Changing a minibinder against gamma-BHC dehydrochlorinase, step by step

The surface this binder covers on the bacterial enzyme gamma-BHC dehydrochlorinase is made of strands rich in aromatic side chains, an adjoining helix, and loops that carry polar and charged groups. The binder is a helical protein of 80 residues. Nothing described here was made or tested in a laboratory: the structures and the effects on binding are all predictions.

Target sequence: MDKITEARLLAAADKEEIRDALYRYCRGIDRGDADMMKSAYHLDAIEHHGSFYDGPARDYCDFVIEHLTTVPMARHELTNILIELDGQSARVESYFLSYQRVNGRAADDFIGGRYLDRFSHRNGEWLIAERTIVFDWTGLVTFDEASPYAESFPRGSRDSEDPLYNY

Starting binder sequence: DDDDEMEEELFDMLEDIFDNPFDEPEIKRRMREFRRKLKELGKKDQSRVLKVLRFLFKKVDKTDNPAVAEAAAEFLRFAF

Structure prediction before any mutation:
Amino acid sequence: MDKITEARLLAAADKEEIRDALYRYCRGIDRGDADMMKSAYHLDAIEHHGSFYDGPARDYCDFVIEHLTTVPMARHELTNILIELDGQSARVESYFLSYQRVNGRAADDFIGGRYLDRFSHRNGEWLIAERTIVFDWTGLVTFDEASPYAESFPRGSRDSEDPLYNY
Amino acid sequence: DDDDEMEEELFDMLEDIFDNPFDEPEIKRRMREFRRKLKELGKKDQSRVLKVLRFLFKKVDKTDNPAVAEAAAEFLRFAF
Repeated sequence: MDKITEARLLAAADKEEIRDALYRYCRGIDRGDADMMKSAYHLDAIEHHGSFYDGPARDYCDFVIEHLTTVPMARHELTNILIELDGQSARVESYFLSYQRVNGRAADDFIGGRYLDRFSHRNGEWLIAERTIVFDWTGLVTFDEASPYAESFPRGSRDSEDPLYNY
Repeated sequence: DDDDEMEEELFDMLEDIFDNPFDEPEIKRRMREFRRKLKELGKKDQSRVLKVLRFLFKKVDKTDNPAVAEAAAEFLRFAF
């Protein structure tokens, strides 16, 4: 294998590890798994979350998961993931769609935005060192709770009863 | 302890909003003032911001008032 081909394969492996960390964040927050959510971040990572929070990312993770009862369904989808590697660091832009059901409301939140992440490679791991949330829009969506499919398929949950944990 | 006074003022504002039968425009006005003061507190101490938001979420979780829950929705979106 020539040096150029080897470098390209190593870069591809780094990028796949970065994508996996992004997806661990999404699974963690969607399933109510604080440890999974935190596993995307370095211990000293910083989260810039709107005008109300600029602080330790892992404290933000605990705060979010602690309040699961007010948000019984959450879903995060990522697209257009663009990764720019630079030695032991990376800049990563991802687009997110977020769906959130909040108890007591007639419609669900539908939110679009971006994660602007600085990743770093430390101790053999590519993890988020700093995250900035960019807000694009919010809207409302209504889903049919009486759908025949809801009776015919396993239902997801934000706890250890989700089929994910025993399939 | 200016930070302690700011935090206590925010708790009092939330109790006023949740414990009184204000109409929707008044609830929205009070929530905007709460938002402004919370941002001011955040410039001084981020850990107090999370403490105040935890209190808000407990209030939202227990309320039967849909107008207050809807006005607080911005803060419930904090989880994205």

At the start, the binder's second helix lies against target F52, and its third runs from target Y53 past F63 to T70. The fourth helix meets the target loop bearing R105, and the binder's tail reaches target H49. Each step is compared with the parent, meaning the best design so far.

The first step, K39F/R54H, is predicted to be tolerated, with no clear gain or loss. In the second helix, binder K39 only grazes target S51 and F52, whereas the phenylalanine rests on S51. In the third, histidine keeps the contacts of R54 with target F63 and H67, but trades a salt bridge to E66 for a hydrogen bond to H67. Elsewhere, binder A69 gains target G104 and binder R35 leaves F52. These exchanges may simply cancel, and the parent stays.

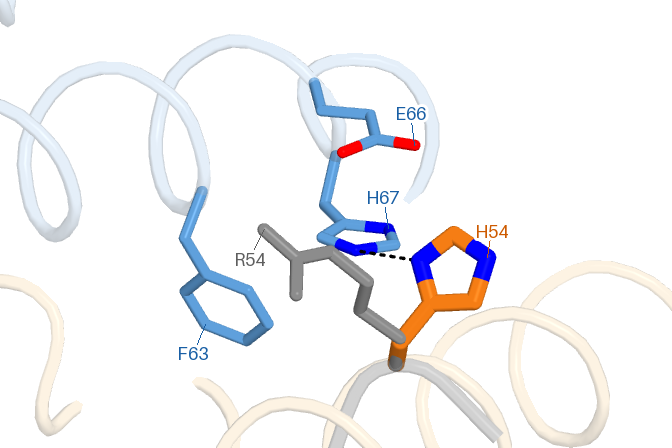
R54H beside target F63, E66 and H67, with the old side chain in gray, the new one in orange and the target's residues in blue. In every panel, a dashed line is a polar contact in that particular model; the discussion ignores those that don't recur across predictions.

Next, A73G comes out level with the parent by the score. Binder A73, in the fourth helix, lies against target R105, and glycine has no side chain to hold that contact. Binder L53 picks up target F52 while R35 lets go of it. The alanine's methyl group appears to contribute little, but removing it brings no benefit, so it remains.

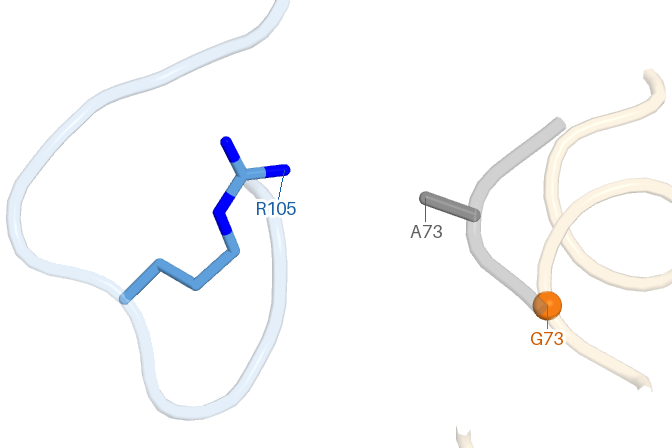
A73G beside target R105.

At the binder's last residue, F80Y is neither favored nor disfavored by the calculation. The phenylalanine sits against target F96, I111 and I133, with a backbone hydrogen bond to H49. Tyrosine lies instead against target V64, V71 and Q100. The tail therefore seems to have more than one acceptable resting place with hydrophobic neighbors. The parent is unchanged.

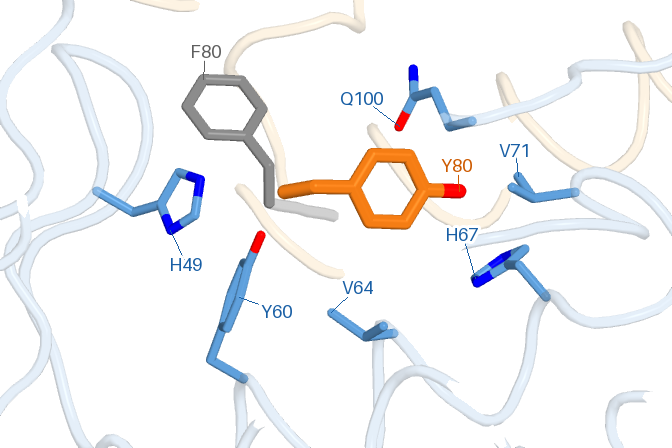
F80Y, with the old binder laid onto the new pose, among target H49, Y60, V64, H67, V71 and Q100.

The change F75V is predicted to be tolerated, without an advantage. The ring of binder F75, in the fourth helix, meets target F52, which the shorter valine can hardly reach. Binder F78 also loses its backbone hydrogen bond to target Y60, while binder F57 and A69 gain contacts with target T70 and G104. The ring looks dispensable in this setting, though it stays with the parent.

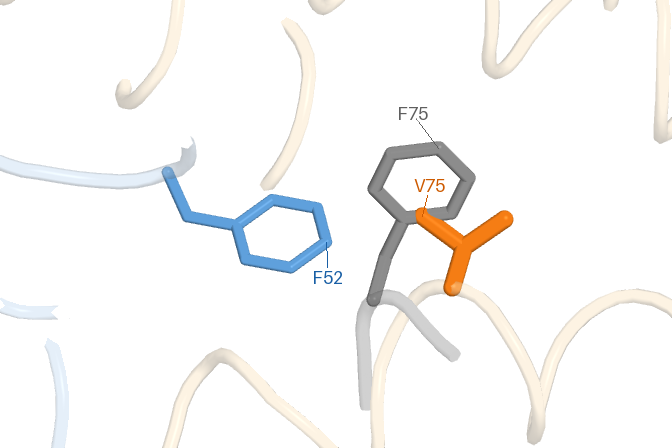
F75V beside target F52.

With L38F/E70M/E74A, the result is a large predicted loss. In the parent, binder L38 leans on target F52, E74 lies at the edge of that ring, and E70 forms a salt bridge with target R105. The variant cannot be placed on the target with confidence, so its contacts are unknown. Phenylalanine might crowd F52, and methionine cannot pair with the arginine's charge, but no single change can be blamed. All three are dropped.

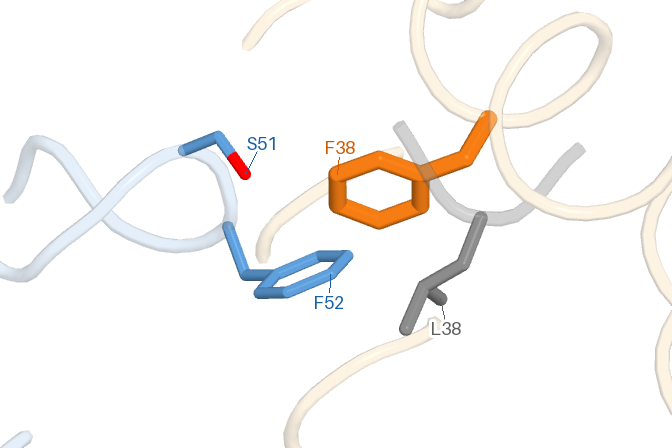
L38F, with the variant laid onto the earlier design's pose, beside target S51 and F52.

Back at the tail, F80H is disfavored by the calculation. Where binder F80 nestles against target F96, I111 and I133, the histidine variant has no reliable placement to inspect. Histidine is smaller and more polar than either phenylalanine or the tolerated tyrosine, which suggests that the position needs a substantial nonpolar surface. F80 is retained.

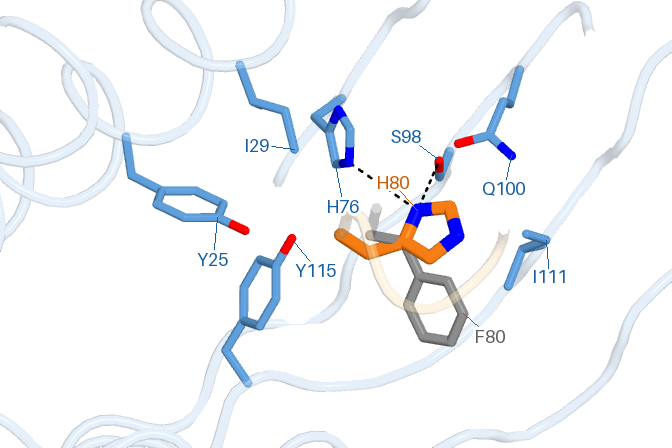
F80H among target Y25, I29, H76, S98, Q100, I111 and Y115.

The pair D61N/A79I is predicted to be advantageous. In the third helix, binder D61 simply touches target T70, while the uncharged asparagine makes a hydrogen bond to it. At the end of the fourth helix, A79 is loosely surrounded by target I29, Y60, V64, H76 and Q100. Isoleucine reaches target F63, and its backbone hydrogen-bonds to H49 and Y60, as binder F78 gives up its own bond to Y60. Binder L50, F57 and E70 also add contacts, although R77 leaves target I111. Filling a loose hydrophobic space and making a polar bond could both help, and their shares cannot be separated. This design becomes the parent.

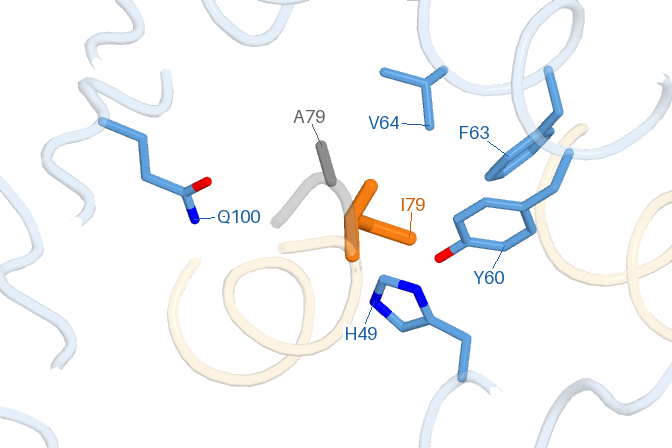
A79I among target H49, Y60, F63, V64 and Q100.

Q46M, early in the third helix, is inferior by the score. Binder Q46 lies along target Y53 and D54 and hydrogen-bonds to the backbone of D54. Methionine covers the same residues without that bond, and binder V49, L50 and E70 lose packing against target F52, Y60 and R105, respectively. A long nonpolar side chain may be a poor match for this polar strand edge. The change is discarded.

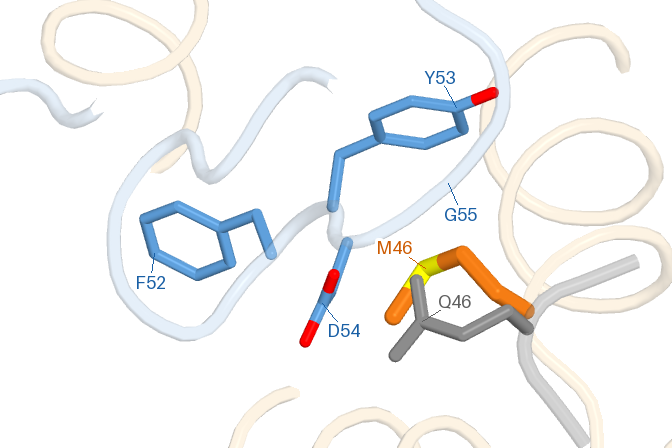
Q46M beside target F52, Y53, D54 and G55.

In the fourth helix, A69I brings a predicted gain. Binder A69 just brushes target G104, whereas isoleucine settles against both G104 and R105. A glycine leaves its backbone exposed and an arginine has a nonpolar stem, so this polar loop can plausibly support a branched hydrocarbon. The gain comes even though binder N61 loses its hydrogen bond to target T70 and binder E74 moves off R105. I69 joins the parent.

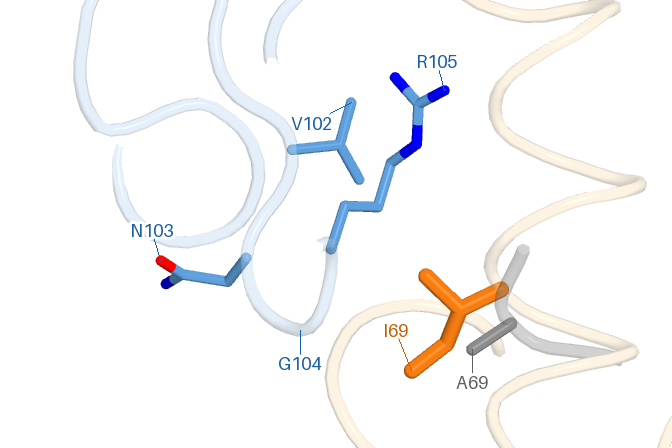
A69I beside target V102, N103, G104 and R105.

The step K44L/E70D is predicted to be damaging. Binder position 44, in the second helix, has no lasting contact with the target as either lysine or leucine. At position 70, aspartate keeps the salt bridge to target R105 but lacks the glutamate's packing against it. Binder N61 regains target T70, while L38 and V49 leave target F52 and L50 leaves D59. The shorter acid is a plausible cause, though this pair cannot establish it. Neither change is kept.

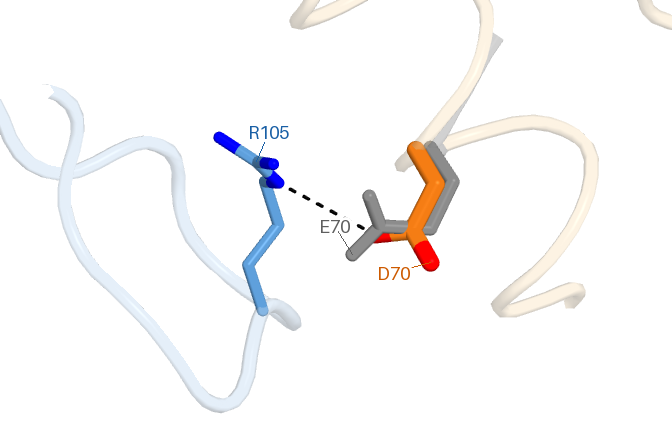
E70D beside target R105.

Taken together, E8K/K39I/F80I is superior by the score. Binder position 8, in the first helix, stays clear of the target despite its reversed charge. Isoleucine at 39 keeps the lysine's contact with target S51 and adds F52. In this parent, F80 already lies against target V64, V71 and Q100, and isoleucine keeps the same neighbors, so the tail does not appear to need a ring. Binder N61 recovers its hydrogen bond to target T70 and F78 gains T138, while L38 and V49 lose F52. A nonpolar partner for F52 at position 39 may help, but the credit belongs to the group, and all three carry forward.

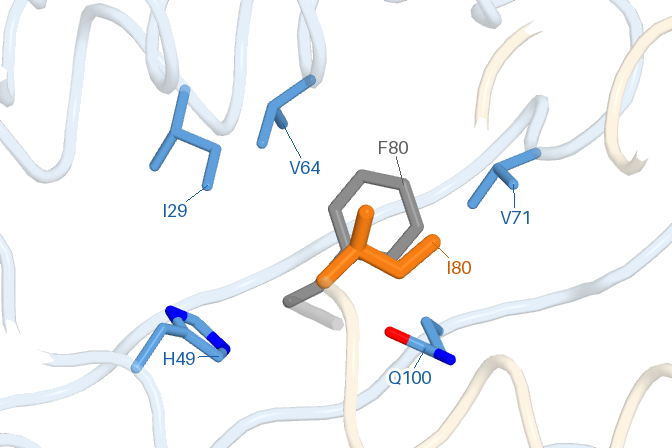
F80I among target I29, H49, V64, V71 and Q100.

On its own, E70D gives a predicted loss. Again the binder's aspartate holds the salt bridge with target R105 without lying along its side chain, and a new contact between binder F78 and target F52 does not compensate. With the change isolated, the likely lesson is that charge is only part of the job: glutamate's extra methylene lets it pack as well as pair. The parent keeps E70.

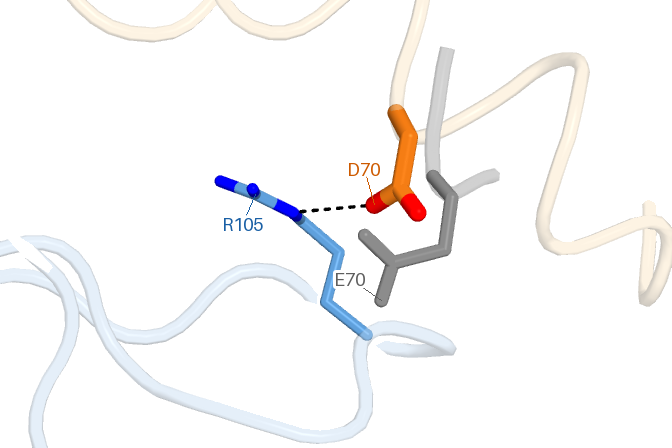
E70D beside target R105.

The combination R35Y/Q46S is favored by the calculation. In the second helix, tyrosine takes over the contact of binder R35 with target F52, putting a ring against a ring. Serine at 46 touches only target Y53, giving up the glutamine's packing on D54 and its hydrogen bonds to the backbone of F52 and D54. Binder L38, V49 and L53 all close onto F52, while A73 leaves target V102 and R77 loses a hydrogen bond to T138. Since methionine and serine both forfeit the glutamine's bonding, that loss need not be decisive. A small side chain may let the helices settle closer, or the tyrosine may outweigh a cost at 46. Both changes pass into the parent.

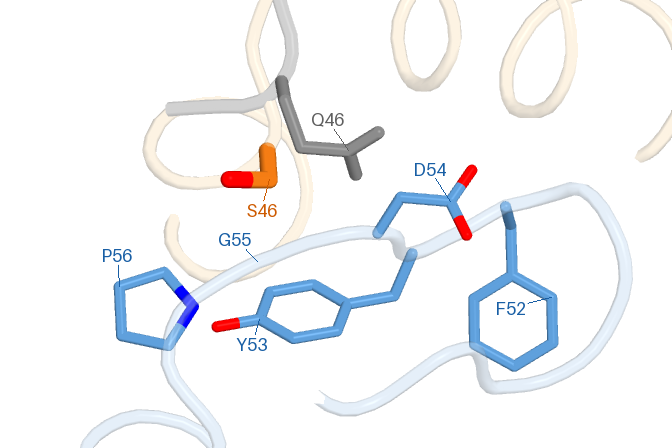
Q46S beside target F52, Y53, D54, G55 and P56.

For G42A/V60I, the calculation returns a predicted loss. Alanine at binder position 42, in the second helix, makes firmer contact with target F52 than glycine does. In the third helix, isoleucine at 60 rests on target T70 just as valine does. Away from both sites, binder I80 loses target I29 and its backbone hydrogen bond to H76. The added bulk might shift the binder enough to loosen the tail, but the local contacts do not explain the outcome. The parent stands.

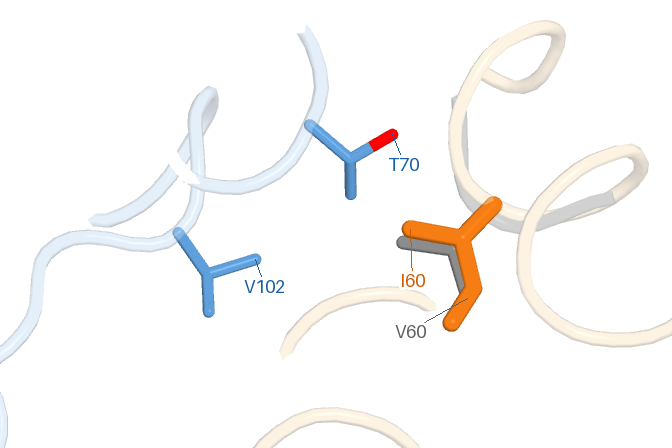
V60I beside target T70 and V102.

The change I69Q is inferior by the score. Binder I69 lies against target G104 and R105, while glutamine merely skims G104. Binder R54, V60 and E70 also lose packing against target E66, T70 and R105, respectively. Together with the earlier alanine, this suggests that the position needs nonpolar bulk close to the helix, which a flexible polar chain does not supply. I69 stays.

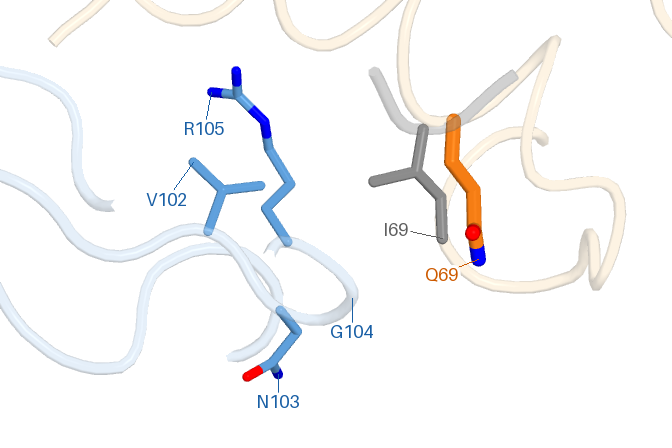
I69Q beside target V102, N103, G104 and R105.

The best design overall carries E8K/R35Y/K39I/Q46S/D61N/A69I/A79I/F80I. It shows a large predicted gain over the start, and its interface is modelled with confidence.

Final binder sequence: DDDDEMEKELFDMLEDIFDNPFDEPEIKRRMREFYRKLIELGKKDSSRVLKVLRFLFKKVNKTDNPAVIEAAAEFLRFII

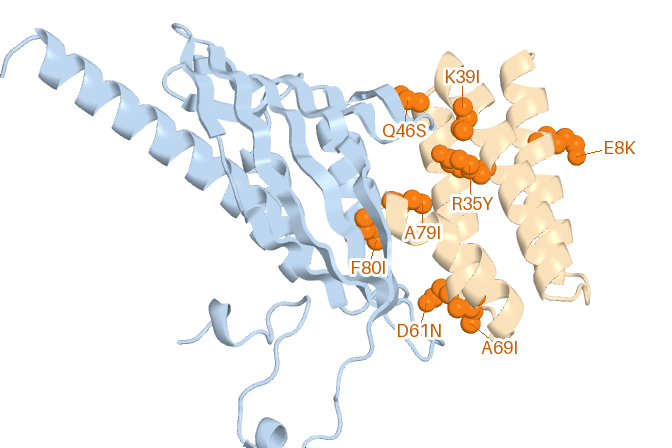
The whole final complex, with the target in pale blue, the binder in pale orange and the side chains that differ from the start as orange spheres.

For this target, the predictions favor a nonpolar cluster around target F52, supplied here by binder Y35, L38, V49, L53, F75 and I79, with some freedom at 75. Target F63 anchors a second patch, covered by binder L50, L53, F57 and I79. At the binder's tail, they favor sizable hydrophobic residues at 79 and 80, with the backbone of 78 to 80 free to hydrogen-bond to target H49, Y60 and H76. The clearest single-position preferences lie at the target's G104 and R105 loop: a branched hydrophobic residue at binder 69, and an acid at 70 long enough to pack against the arginine.

Around these patches, the favored design pairs binder R54 with target E66, R77 with D109 and N61 with T70. Its N61, like Y35, I39, S46, I79 and I80, is supported only as part of a combined change. The predictions argue against methionine at binder 46, glutamine at 69, aspartate at 70 and histidine at 80, and against the combinations L38F/E70M/E74A and G42A/V60I.